# Side-chain chemistry of a nanobody interface with a CheY-like protein

The site on this CheY-like chemotaxis protein from Sphaerisporangium posed a problem of mixed chemistry. Its helices, strand and loops placed apolar side chains among acidic and basic ones, so a binder had to cover hydrophobic surface while compensating any polar group that it removed from water. All structures and outcomes described here are model predictions, and none was measured experimentally.

Target sequence: MIVDDNDHFLTVAGRVLDRGEVRVVGVSRGPDAMERFLELDPDVALVDVELGDGDGFELAERLCRAVRHRAPCVILISARDGRDVADLVEESSAVAFVAKADLSVETILAVVRATGCHSAV

Starting nanobody (VHH): QVQLQESGGGLVQAGGSLRLSCTASGRTSSYPVMGWFRQAPGKDREFVAAIQSSGDIIDNAGSVKGRFTISRDNAKNTVYLQMNSLKPEDTAVYYCAATKIVPGTNPEEYSYWGQGTQVTVSS

In silico complex, binder last:
């Protein structure tokens, strides 16, 4: 599942990441993200830190708390590199931050394996 | 809370080799990126190499240009830096670090740091 307020990014990322071992089961602009997440029960949620009227860090916390039976797989994404947000990322319940320029099927799978997210708790 | 412990530093003659080790421990899962940085006297901390748990590697080809190799033993939660063909300009304190930020080439992105290990290369 991908959450971003940029429609062009959702379209492009939804196509590029929907291959190999990864399927994009849904997208959200932000306001319906919690409802979509609960409906779709995705293995991984990609959440933009900047969601227009919303805060991606706050949404990531809400999504992580909604998963009870396993370690949640929430990955923060941004058009910028992580230098400006490193402290917020470390304090977040998200398992990683990935700049959009480095986002790929390979990067997502590497993060899941490194962090052990999605594993039963 | 990840704790990082470095070892393997010391004094070596120019042209020599050293292998640095960094063992991660703590309550959390392994971080997706581990890296090596170095700081020479009077200079800023410099990126040396990073490795993801997948084995994917990024290095600073300009400064270490095929002389340094990063590797990882996931079973031991240990990252290694093999340093070959050492030069006096490689003299620095070498730091191990861990981050959630991919790919992790900037020191500002790293949340946990080891204490540093001194590497001294004599001519």
């Amino acid at each position: 599942m991908i959450v971003d307020d940029n429609d062009h990014f959702l379209t492009v990322a939804g196509r590029v990441l929907d291959r190999g071992e990864v399927r994009v089961v849904g997208v959200s602009r932000g306001p319906d993200a919690m409802e979509r997440f609960l409906e779709l029960d995705p293995d991984v949620a990609l959440v933009d830190v900047e969601l227009g009227d919303g805060d991606g860090f706050e949404l990531a916390e809400r999504l992580c708390r909604a998963v009870r039976h396993r370690a949640p797989c929430v990955i923060l994404i941004s058009a910028r590199d992580g230098r400006d947000v490193a402290d917020l990322v470390e304090e977040s319940s998200a398992v990683a931050f990935v700049a959009k320029a480095d986002l790929s099927v390979e990067t997502i799978l590497a993060v899941v394996r490194a962090t052990g997210c999605h594993s039963a708790v | 809370q990840v704790q990082l412990q470095e070892s393997g530093g010391g004094l070596v003659q120019a042209g020599g080799s050293l292998r640095l080790s960094c063992t991660a421990s703590g309550r959390t899962s392994s971080y997706p990126v581990m890296g090596w940085f170095r700081q020479a006297p009077g200079k800023d901390r410099e990126f040396v190499a990073a490795i993801q748990s997948s084995g994917d590697i990024i290095d600073n080809a300009g400064s270490v240009k095929g002389r340094f190799t990063i590797s990882r033993d996931n079973a031991k939660n240990t990252v290694y830096l093999q340093m070959n063909s050492l030069k006096p300009e490689d003299t620095a304190v070498y730091y191990c670090a861990a981050t959630k930020i991919v790919p992790g080439t900037n020191p500002e992105e790293y949340s946990y740091w080891g204490q540093g290990t001194q590497v001294t290369v004599s001519s």

Residues are numbered sequentially along each chain, without an antibody numbering scheme. All mutations were in the binder, and each variant was compared with its parent, the best design at that point.

## I101K

For I101K, predicted affinity was far lower than the parent's. In CDR3, I101 had rested against target G82, A86, V89 and F97, whereas the lysine variant could not be placed reliably. Burying a charge in this apolar patch was probably costly.

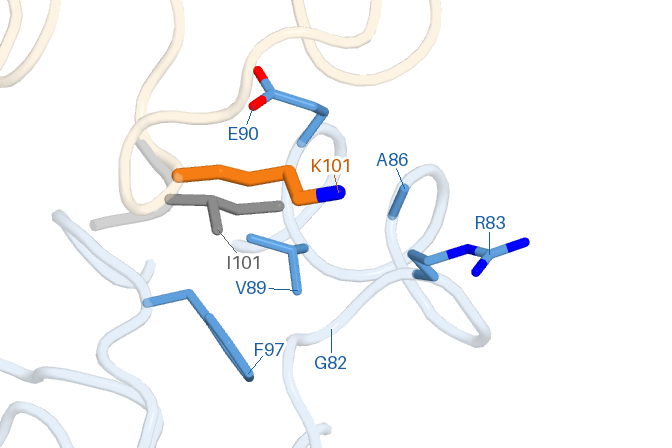
I101K is shown with target G82, A86, V89 and F97, with the old side chain gray, the new one orange and target residues blue. Here and below, any dashes link polar atoms that lie close in one sampled model; the text counts only contacts that most of the models share.

## I101H

With I101H, modelled binding to the target was lower. No dependable pose emerged to compare with the isoleucine contacts. A flat, polar imidazole presumably suited the hydrophobic patch less well than a branched hydrocarbon did.

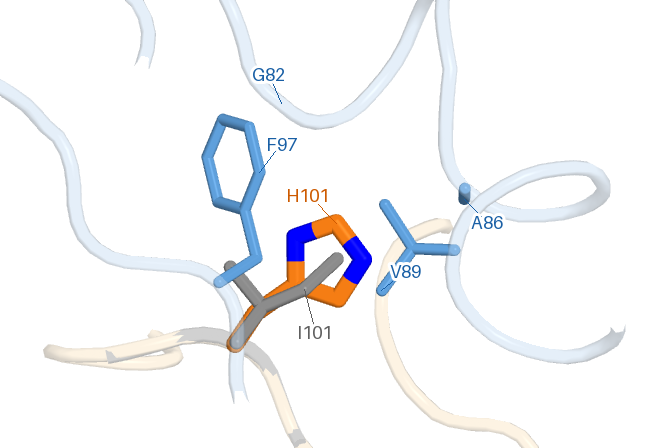
I101H is shown beside target G82, A86, V89 and F97.

## Y31S

Y31S was predicted to preserve affinity. The CDR1 tyrosine had touched and hydrogen-bonded to target E90, while serine made no lasting contact. Binder E109 also lost its hydrogen bond to the target G82 backbone. These interactions appeared dispensable, and the parent was retained.

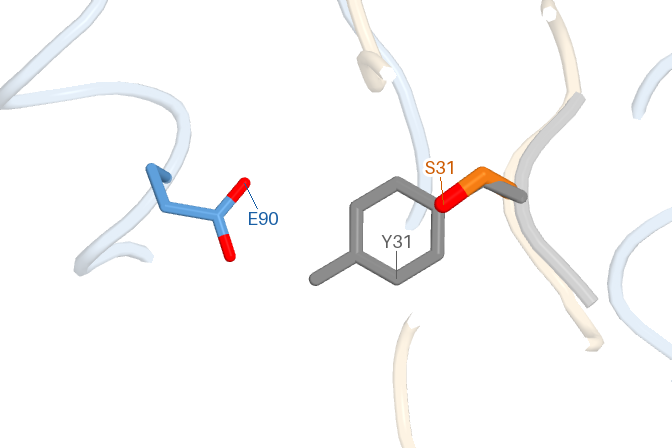
Y31S is shown with target E90.

## Y31N/E109Y/Y112N

The Y31N/E109Y/Y112N variant was expected to fall short of the parent in binding. Both original tyrosines had hydrogen-bonded to target E90, and E109 had met target G82 and R83 close to the like charge of D81. The variant's pose was uncertain. Tolerance of Y31S pointed toward the other mutations or a combined effect, but none was isolated.

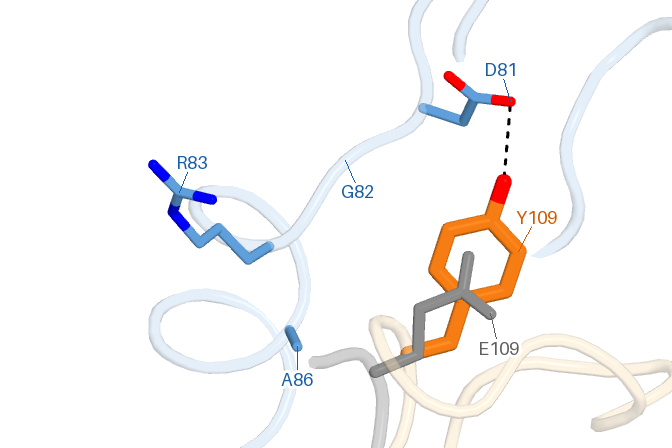
E109Y is shown with target D81, G82, R83 and A86.

## S53W/K100Y/I101W

Computationally, S53W/K100Y/I101W bound far less favorably than the parent. Binder S53 had touched target A114, I101 had occupied the apolar patch, and K100 had hydrogen-bonded to the backbone of target S92 and A94. No reliable complex was obtained. The aromatic groups may have crowded the interface, although their separate effects were unresolved.

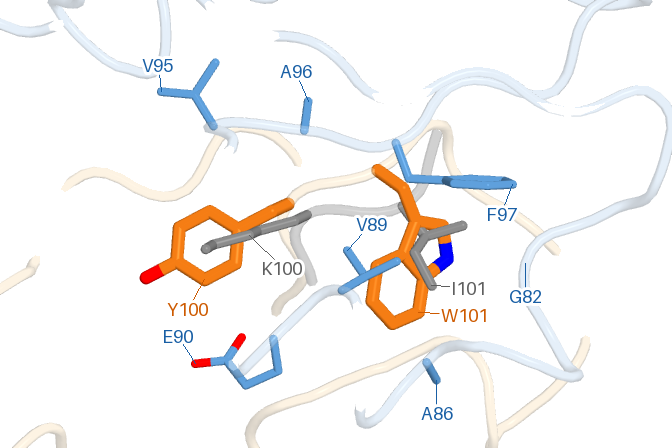
K100Y and I101W are laid onto the earlier design's pose, near target A86, V89, V95 and F97.

## Y31K

Y31K had a predicted affinity similar to the parent's and was not adopted. Lysine only grazed target E90, forming no salt bridge in place of the tyrosine hydrogen bond. Binder K100 gained a hydrogen bond to the target V89 backbone, while S54 lost contact with target A110 and E109 lost its bond to target G82. Position 31 again seemed permissive.

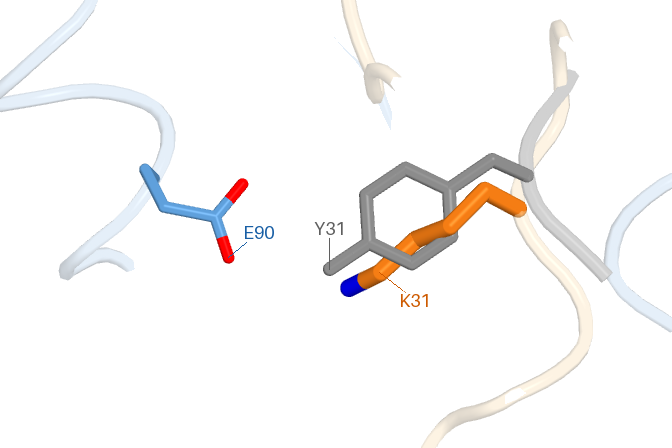
Y31K is shown with target E90.

## S29T/I101Y

For S29T/I101Y, computed binding was lower. S29 in CDR1 had hydrogen-bonded to the target T115 backbone, but the variant's contacts could not be established. A poor fit of tyrosine in the apolar patch would agree with the other replacements of I101, though S29T may have contributed.

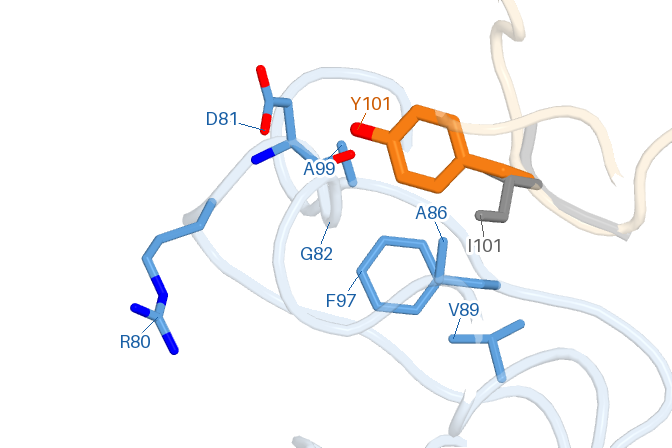
I101Y is shown among target residues including G82, A86, V89 and F97.

## Q52L/E108R

Q52L/E108R was predicted to enhance affinity and became the parent. In CDR2, leucine only brushed target A110, as glutamine had. Binder E108 had lain against target R83, whereas arginine made marginal contact with R83 and A86.

These local contacts did not explain the gain, particularly as a positive charge now sat near another. The benefit may have been indirect: binder P32 gained contact with target T115, and K100 reached target E90 and hydrogen-bonded to the V89 backbone. Neither mutation was tested alone.

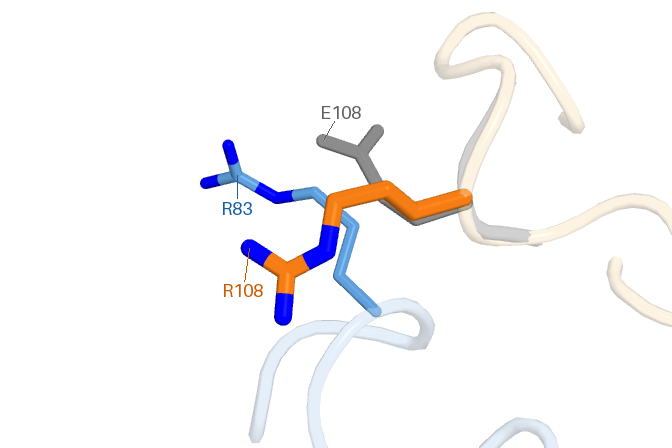
E108R is shown with target R83.

## D56Y

Given D56Y, the variant was expected to bind about as well as the parent. The CDR2 aspartate had sat near the like charge of target E106, and tyrosine instead lay against target E106, T107 and A110. New contacts elsewhere included a backbone hydrogen bond between binder V102 and target A99. However, K100 lost contact with target V95, and Y112 lost its hydrogen bond to target E90. Gains and losses may have cancelled, and the mutation was not kept.

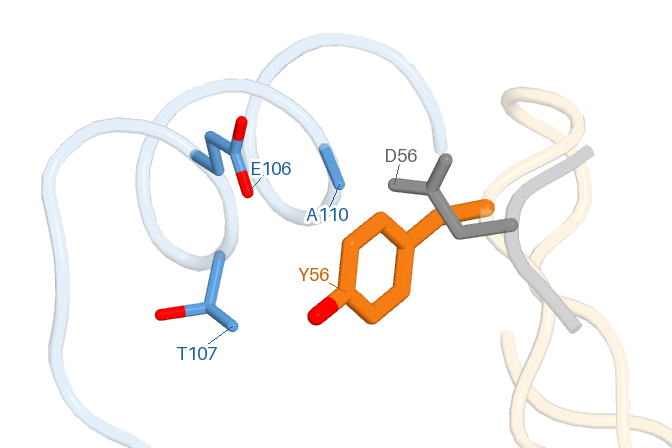
D56Y is shown with target E106, T107 and A110.

## S29D

In the model, S29D bound comparably to the parent, which was retained. By this stage S29 only skimmed target A114 and T115, and aspartate made no persistent contact, consistent with a peripheral position. Binder S53, K100 and V102 lost contact with target A114, A96 and V98, respectively, without evident cost.

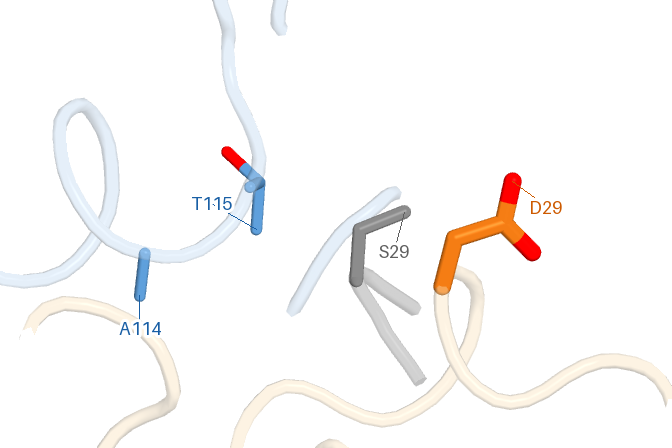
S29D is shown with target A114 and T115.

## S53G/D56H

The predicted affinity of S53G/D56H was similar to the parent's. Glycine gave up most of the serine contact with target A114, while histidine removed the negative charge near target E106 and touched A110. As with D56Y, relieving that apparent repulsion brought no net gain, and neither mutation was carried forward.

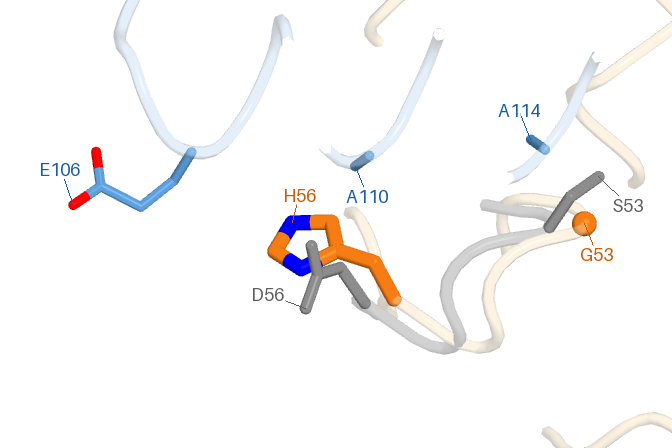
D56H and S53G are shown with target E106, A110 and A114.

## P103F

For P103F, predicted binding was higher, and this variant became the parent. Both proline and phenylalanine at this CDR3 position leaned against target D102. Binder R27 gained a salt bridge with target E90, while K100 lost its hydrogen bond to target V89 and its contacts with E90 and V95. The larger ring may have covered more surface, or removing proline may have let the loop settle differently.

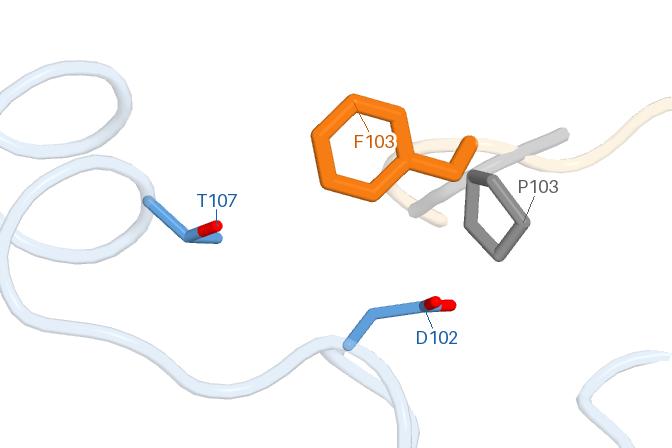
P103F is shown with target D102 and T107.

## M34T/V102I/N106D

M34T/V102I/N106D was predicted to improve affinity and was adopted as the parent. Isoleucine kept valine's backbone hydrogen bond with target F97 and its contact with V98, and also reached target A96 and V111. Aspartate added a salt bridge to the contact that asparagine had made with target R83. Binder residue 34 had no stable target contact in either form.

Elsewhere, binder P32 gained contact with target A114 and K100 regained target V95, while R27 and Y112 lost interactions with target E90. Fuller apolar packing and charge pairing were plausible causes, but no single mutation could be credited.

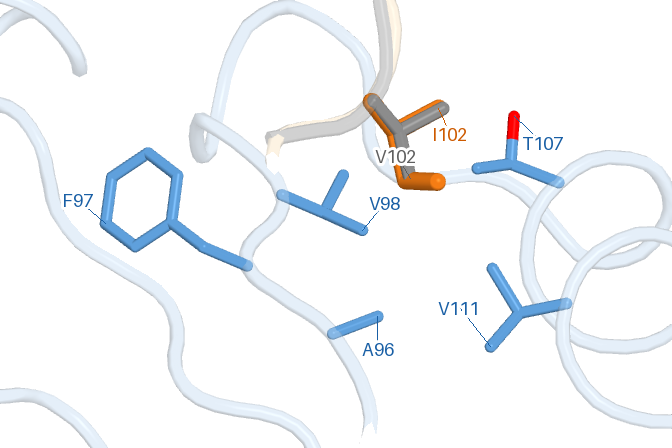
V102I is shown with target A96, F97, V98, T107 and V111.

## K100F

K100F was expected to fall far short of the parent in binding. Lysine had run along target V89, E90, V95 and A96 and hydrogen-bonded to the S92 and A94 backbone. Phenylalanine retained only the E90 contact and the main-chain bond with target F97. The site probably favored a flexible hydrocarbon stem ending in a hydrogen-bond donor, which a phenyl ring could not supply.

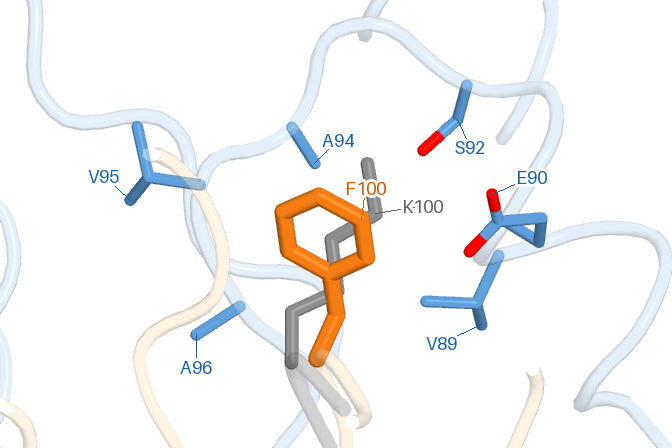
K100F is shown with target V89, E90, S92, A94, V95 and A96.

## S54N/F103S

Computationally, S54N/F103S bound less favorably than the parent. Asparagine kept the serine contact with target R113 but lost A114, and binder D56 lost a salt bridge it had acquired with R113. Serine at 103 scarcely reached target D102. The result fitted a benefit from the phenylalanine ring, although the CDR2 changes could also have accounted for it.

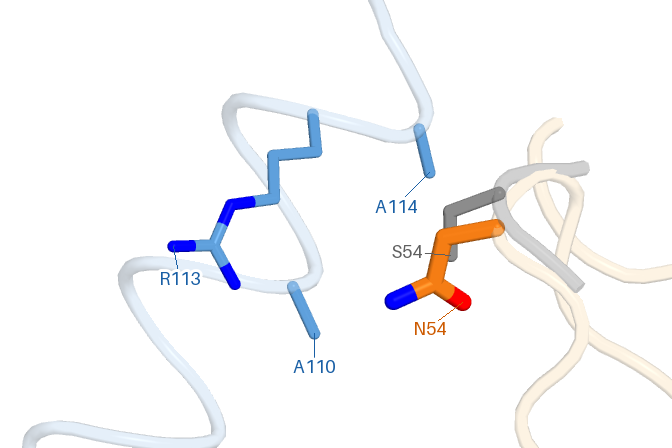
S54N is shown with target A110, R113 and A114.

## K100V/I102Y

K100V/I102Y had a far lower predicted affinity than the parent. No trustworthy pose was found. Valine lacked the reach and amino group with which lysine had engaged the target loop, and tyrosine may have been too bulky for the isoleucine site against target A96, V98 and V111. Either mutation could have been responsible.

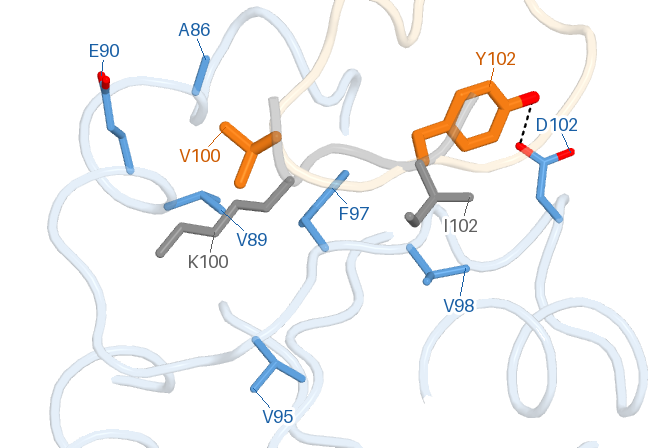
K100V and I102Y are shown with target residues including V89, V95, F97 and V98.

## S30L/T99S/T105R

For S30L/T99S/T105R, modelled binding held steady, and the parent was retained. None of these positions contacted the target consistently before or after mutation, which probably explained the tolerance. Binder K100 lost contact with target V89 and V95 but kept its hydrogen bonds.

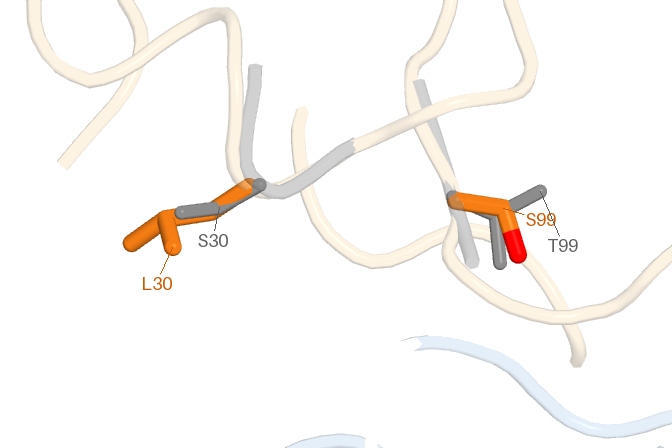
S30L and T99S are shown with no target residue close enough to be drawn.

## The resulting design and the site's preferences

The best design overall came from the M34T/V102I/N106D variant and carried M34T/Q52L/V102I/P103F/N106D/E108R. It was predicted to bind far better than the starting nanobody, with a confidently modelled interface.

Final sequence: QVQLQESGGGLVQAGGSLRLSCTASGRTSSYPVTGWFRQAPGKDREFVAAILSSGDIIDNAGSVKGRFTISRDNAKNTVYLQMNSLKPEDTAVYYCAATKIIFGTDPREYSYWGQGTQVTVSS

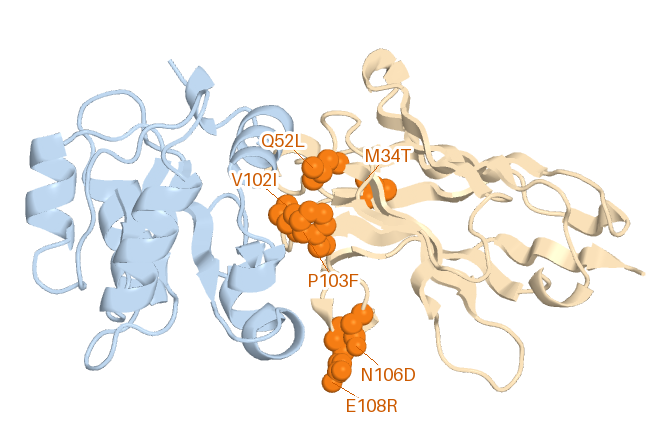
The final complex is shown with the target pale blue, the binder pale orange and the side chains that differ from the start as orange spheres.

The predictions favored an interface carried by binder residues 100 to 103, with the CDR3 backbone hydrogen-bonded to target F97. They favored lysine at 100 to reach the target S92 and A94 backbone, isoleucine at 101 for the patch around target A86 and V89, a branched aliphatic residue at 102 against target V98, and phenylalanine at 103 beside target D102. Around this core, binder D106 and D56 paired with target R83 and R113, and binder Y31 and S111 hydrogen-bonded to target E90, although positions 31 and 56 had tolerated substitution in earlier parents.

The predictions argued against replacing K100 with an aromatic or short apolar residue, and against charged, polar or bulky aromatic side chains at 101. Tyrosine at 102 and serine at 103 were also disfavored, though only in combination with other mutations.